Student: A tryptophan sits on a helix of our target, a metallophosphoesterase family protein from Deinococcus, possibly just one domain of it. How does the nanobody meet it?

The target: MKIAAFGDVHGNRHALEAIVRDIGWFTPDVWVNLGDSLYGGADPAGAWSLLTELRERHHLVEVRGNTDERLGTPLAEVTEKRRMLEWLHSVLPRGAGEFVGALPLTRELADGEVLVAHGS

The starting nanobody: QVQLQESGGGLVQAGGSLRLSCAASGRTSSTAIMGWFRQAPGKEREFVAAIQWIVGDTKYVDSVKGRFTISRDNSKNTVYLEMNSLKPEDTAVYYCGARPPGSPYPIEHGEADYWGQGTQVTVSS

Tutor: That is target W25, surrounded by binder I33, A50, Q52, D57, K59 and I107. Numbering is sequential along each chain, not by an antibody scheme. Every structure and outcome here is computed, and none comes from an experiment. Each round mutates the parent, the best binder so far.

Student: Round one is P100→W with G102→W, in the CDR3 loop. P100 grazes target T27, and G102 makes backbone hydrogen bonds with target T27 and P28. Do they make the binder stickier?

Tutor: No, it is predicted to be less sticky. Both tryptophans only skim the target, the bonds at 102 vanish, and binder S103 loses its bond to target K2. The loop may need glycine's flexibility, though either mutation could be responsible.

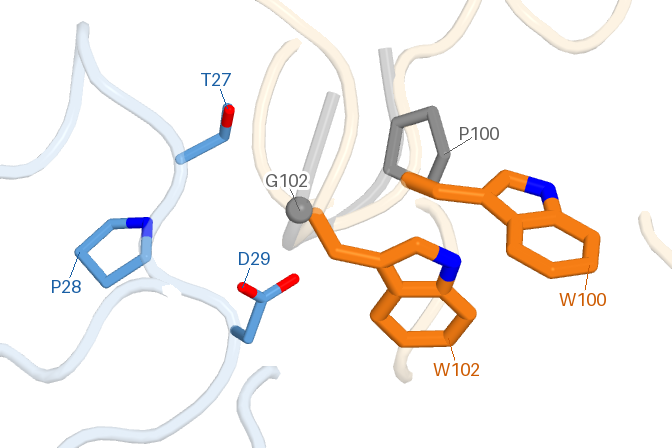
P100→W and G102→W near target T27, P28 and D29, with old side chains gray, new ones orange and target residues blue. The close-ups each come from a single predicted structure, whose polar contacts are dashed; a bond that most other predictions lack is treated as absent in the text.

Student: I51, in CDR2, brushes target W25, while S103's backbone bonds to target K2 and T27. Weaker or stronger with I51→E and S103→T?

Tutor: Far weaker, by prediction, with no reliable binding pose. A charge at 51 might disturb the fold, or branching at 103 distort the loop, but the effects aren't separable.

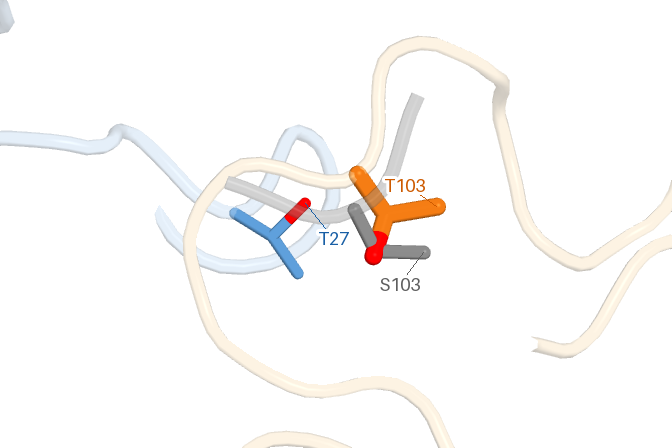
S103→T beside target T27.

Student: Binder D57 rests against target R21 and W25 and hydrogen-bonds to the latter. Would D57→M be a gain or a loss?

Tutor: A large predicted loss, leaving the binder's placement uncertain. Methionine probably can't replace a hydrogen-bonding carboxylate beside a positive arginine.

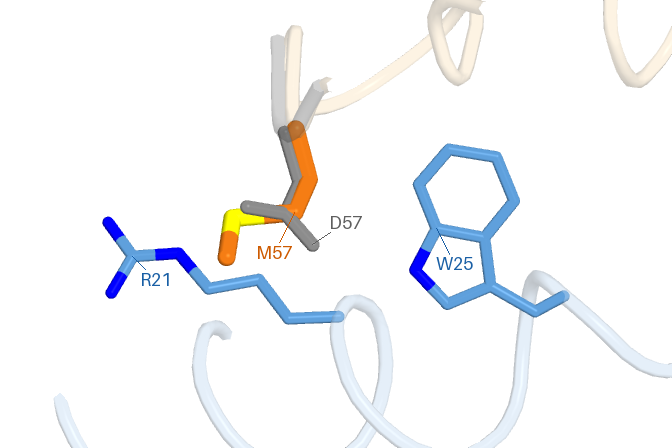
D57→M with target R21 and W25.

Student: Does D57→Y, beside those same two residues, make it stickier?

Tutor: No, far less sticky in the model, again without a settled pose. Tyrosine can hydrogen-bond, so aspartate's charge or compactness may matter too.

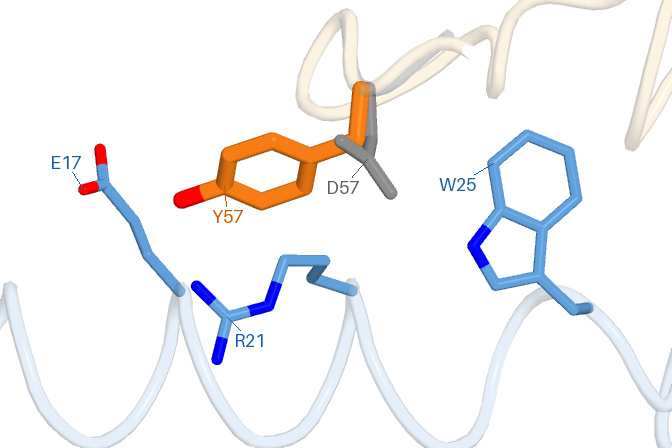
D57→Y with target E17, R21 and W25.

Student: Binder Q52 contacts target R21, G24 and W25 and bonds to that arginine's backbone. Weaker or stronger with Q52→W?

Tutor: Much weaker, as computed, and no dependable complex emerges. The double ring is probably too bulky so close to the helix.

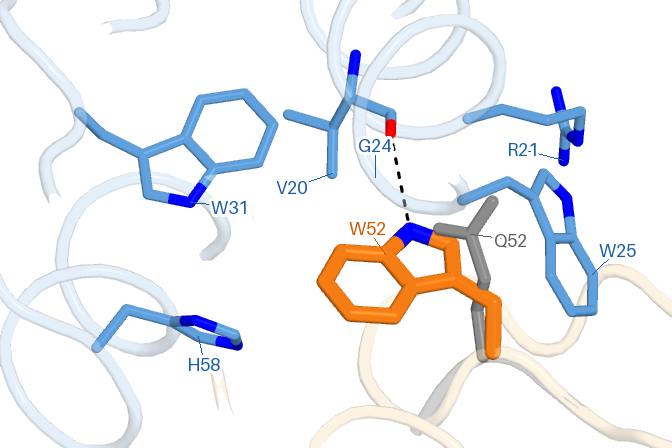
Q52→W among target V20, R21, G24 and W25.

Student: Binder V55 leans on target V20 and R21. Would V55→W, together with Q52→K at that helix contact, be a gain or a loss?

Tutor: A large predicted loss, with no trustworthy contacts to inspect. Crowding at 55, buried charge at 52, or both could explain it.

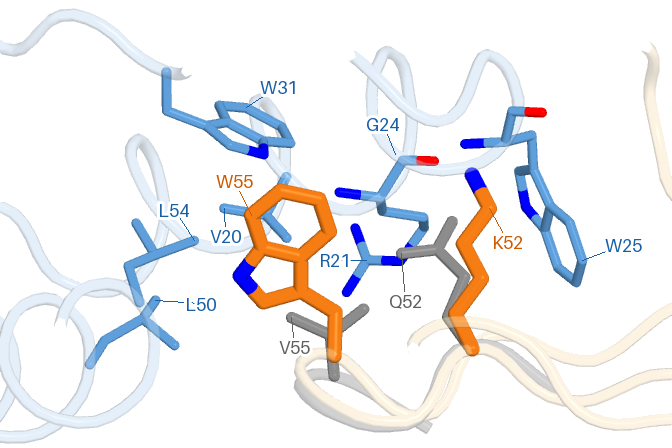
V55→W and Q52→K, laid onto the parent's pose, near target V20, R21, G24 and W25.

Student: Binder I51 and T58 each just reach target W25. Do I51→F and T58→A make it stickier?

Tutor: No, less sticky, by prediction. Both contacts stay marginal, while binder T28 loses its backbone bond to target R57, and binder Q52 stops resting on target R21. The pair may shift the loops indirectly.

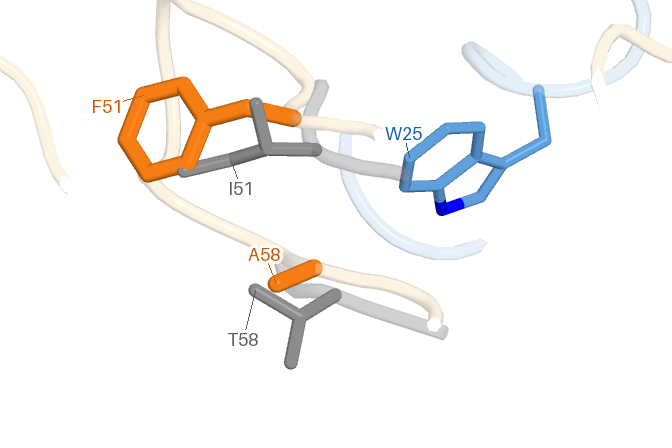
I51→F and T58→A near target W25.

Student: Weaker or stronger with Q52→K alone, replacing the glutamine against target R21, G24 and W25?

Tutor: Far weaker in the model, with no clear docking arrangement. Lysine therefore does harm without V55→W, perhaps because its charge is poorly solvated there.

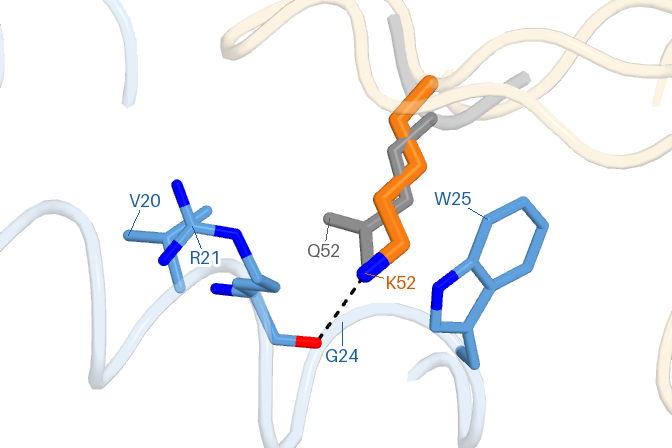
Q52→K with target V20, R21, G24 and W25.

Student: Binder K59 lies against target W25. Would K59→R be a gain or a loss?

Tutor: Neither one, as predicted, so lysine stays. Arginine keeps the contact, plausibly because either long, positive side chain can lie along an aromatic ring.

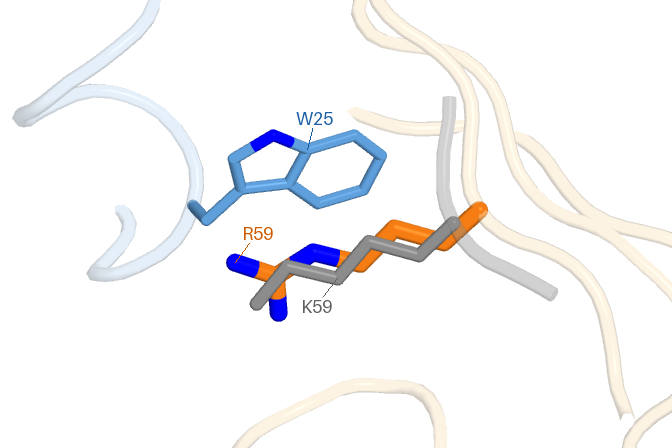
K59→R beside target W25.

Student: Does S103→R, where the backbone bonds to target K2 and T27, make the binder stickier?

Tutor: No, it is expected to be less sticky. Only the T27 bond of that pair survives. Binder T28 also loses its bond to target R57, and binder Q52 its packing with target R21. A long, positive side chain may sit badly near the target's lysine.

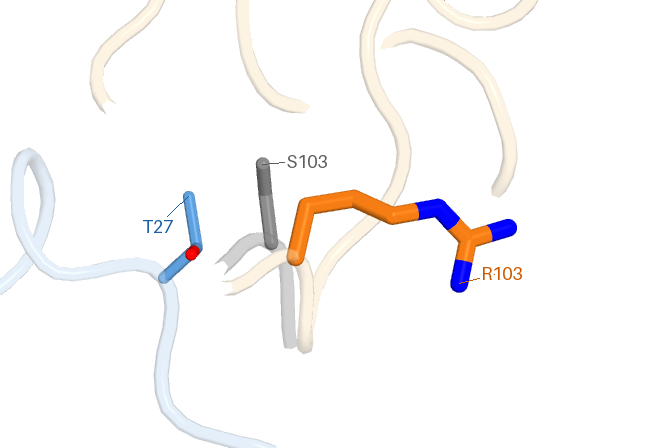
S103→R beside target T27.

Student: Weaker or stronger with V55→Q, at the contact with target V20 and R21?

Tutor: Predicted to be far weaker, with no convincing pose. That patch probably prefers a compact hydrocarbon to a longer, polar amide. The starting design remains the parent.

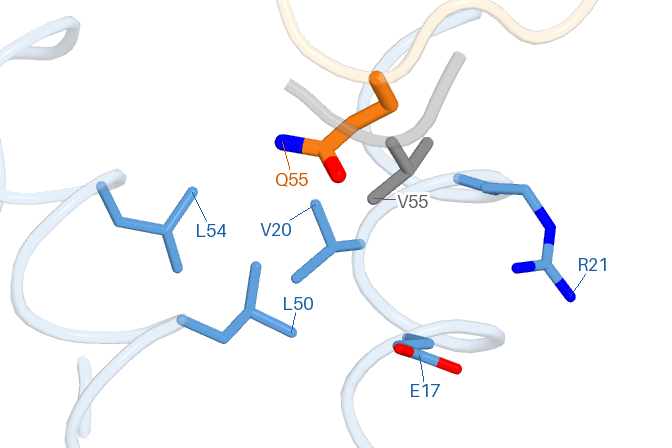
V55→Q among target E17, V20, R21, L50 and L54.

Student: Would Q52→L, replacing the glutamine bonded to target R21's backbone, be a gain or a loss?

Tutor: A predicted gain, and it becomes the parent. Leucine gives up the bond but nestles against target G24 and W25, while binder I54 trades target R57 and H58 for target V20. Given the tryptophan and lysine results, this spot seems to suit a medium-sized, uncharged side chain, preferably nonpolar.

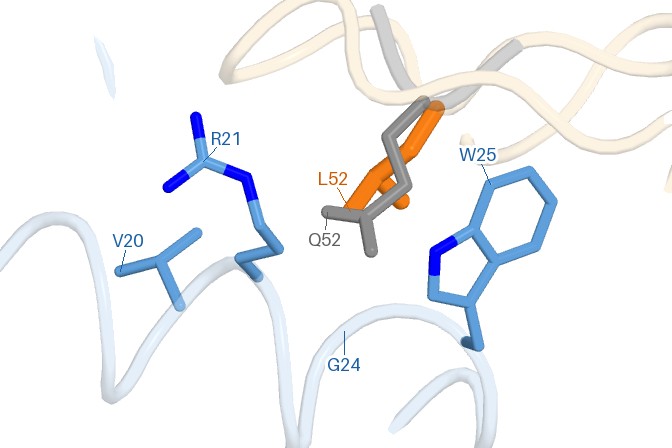
Q52→L with target V20, R21, G24 and W25.

Student: Binder R99 has no consistent target contact, and P100 grazes target T27. Do R99→L and P100→V make it stickier?

Tutor: Yes, stickier in the model, and both carry forward. Each new residue only brushes target T27, so the contacts don't explain the improvement, and neither mutation can take sole credit.

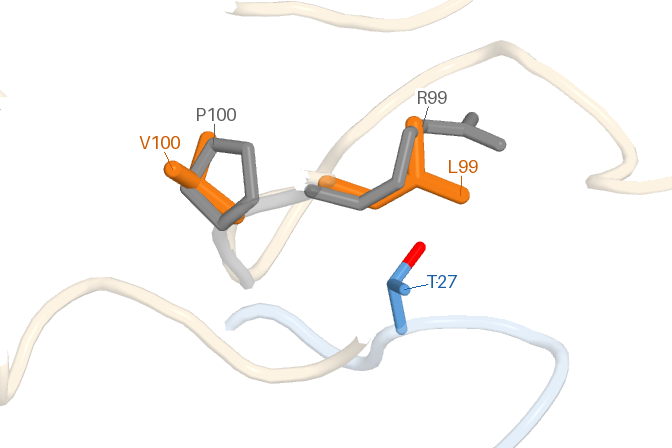
R99→L and P100→V near target T27.

Student: In CDR1, T31 bonds through its backbone to target R57. Weaker or stronger with T31→S?

Tutor: Neither, by prediction, so threonine stays. Serine keeps the bond, which presumably has little use for threonine's extra methyl group.

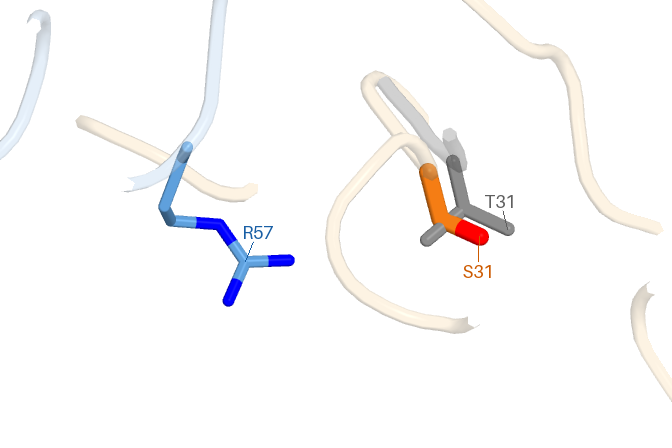
T31→S beside target R57.

Student: Binder V100 hardly reaches target T27. Would V100→Y be a gain or a loss?

Tutor: Neither one, as computed, and the parent keeps valine. Tyrosine's contact is just as faint, suggesting that its ring finds nothing to rest on.

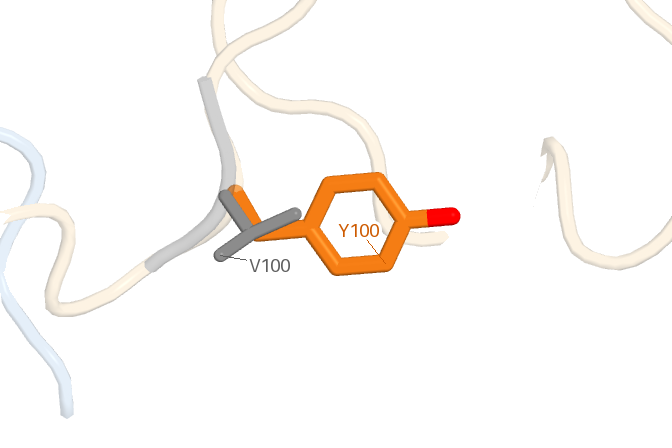
V100→Y, with no target residue close enough to draw.

Student: Binder P101 lightly touches target T27, P28, D29 and H58. Does P101→D make it stickier?

Tutor: Yes, it is predicted to be stickier, giving a new parent. Aspartate presses against target H58 and hydrogen-bonds to it. Histidine can donate a hydrogen bond to a carboxylate, so the benefit likely comes from exchanging glancing contacts for a specific one.

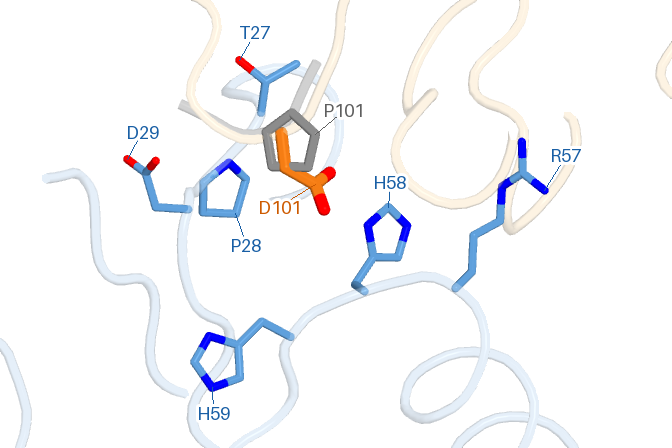
P101→D near target T27, P28, D29 and H58.

Student: Binder I54 sits against target V20, E53 and L54. Weaker or stronger with I54→L?

Tutor: Neither, in the model, so isoleucine stays. Leucine keeps the same partners. Binder T31 adds a hydrogen bond to target R57 and binder L52 reaches target V20, but binder L52 and V55 both lose the contact they have with target R21 in this parent. Those shifts may cancel out.

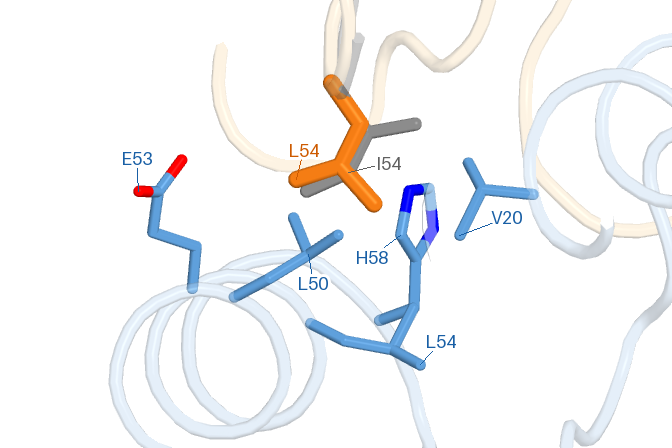
Binder I54→L among target V20, L50, E53, L54 and H58.

Student: Which design comes out best overall?

Tutor: The one carrying Q52→L, R99→L, P100→V and P101→D. It is predicted to bind far better than the start, and its interface is modelled with confidence.

Its sequence: QVQLQESGGGLVQAGGSLRLSCAASGRTSSTAIMGWFRQAPGKEREFVAAILWIVGDTKYVDSVKGRFTISRDNSKNTVYLEMNSLKPEDTAVYYCGALVDGSPYPIEHGEADYWGQGTQVTVSS

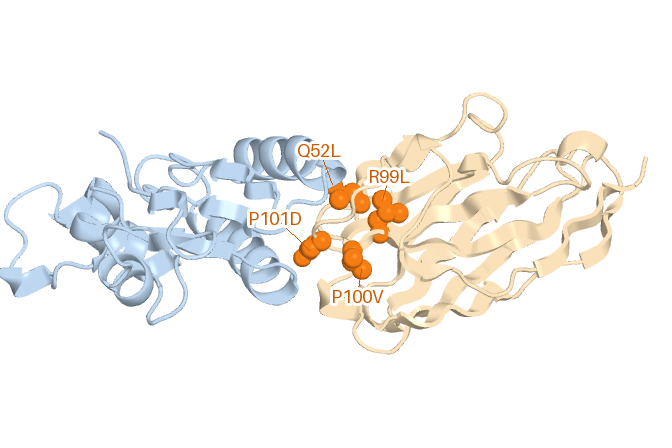
The whole final complex, with the target pale blue, the binder pale orange and side chains that differ from the start as orange spheres.

Student: So what does this target want from a binder?

Tutor: The predictions favor enclosing target W25 with binder I33, A50, L52 and I107, plus lysine or arginine at 59. They favor aspartate at binder 57, hydrogen-bonded to that tryptophan beside target R21. Around target V20, they favor aliphatic binder residues: valine at 55, and isoleucine or leucine at 54. Binder W53 and the backbone of binder T31 hold target R57.

In CDR3, they favor aspartate at 101 for target H58, and keeping the small G102 and S103, whose backbones bond to target T27 and, for the serine, target K2. Binder L99 and V100 help as a pair, for reasons the contacts leave open.

The binder changes they argue against are a bulky ring or positive charge at 52, a polar amide at 55, methionine or tyrosine at 57, and arginine at 103. Both pairs that alter binder I51 also fare worse, so even positions with little target contact call for care.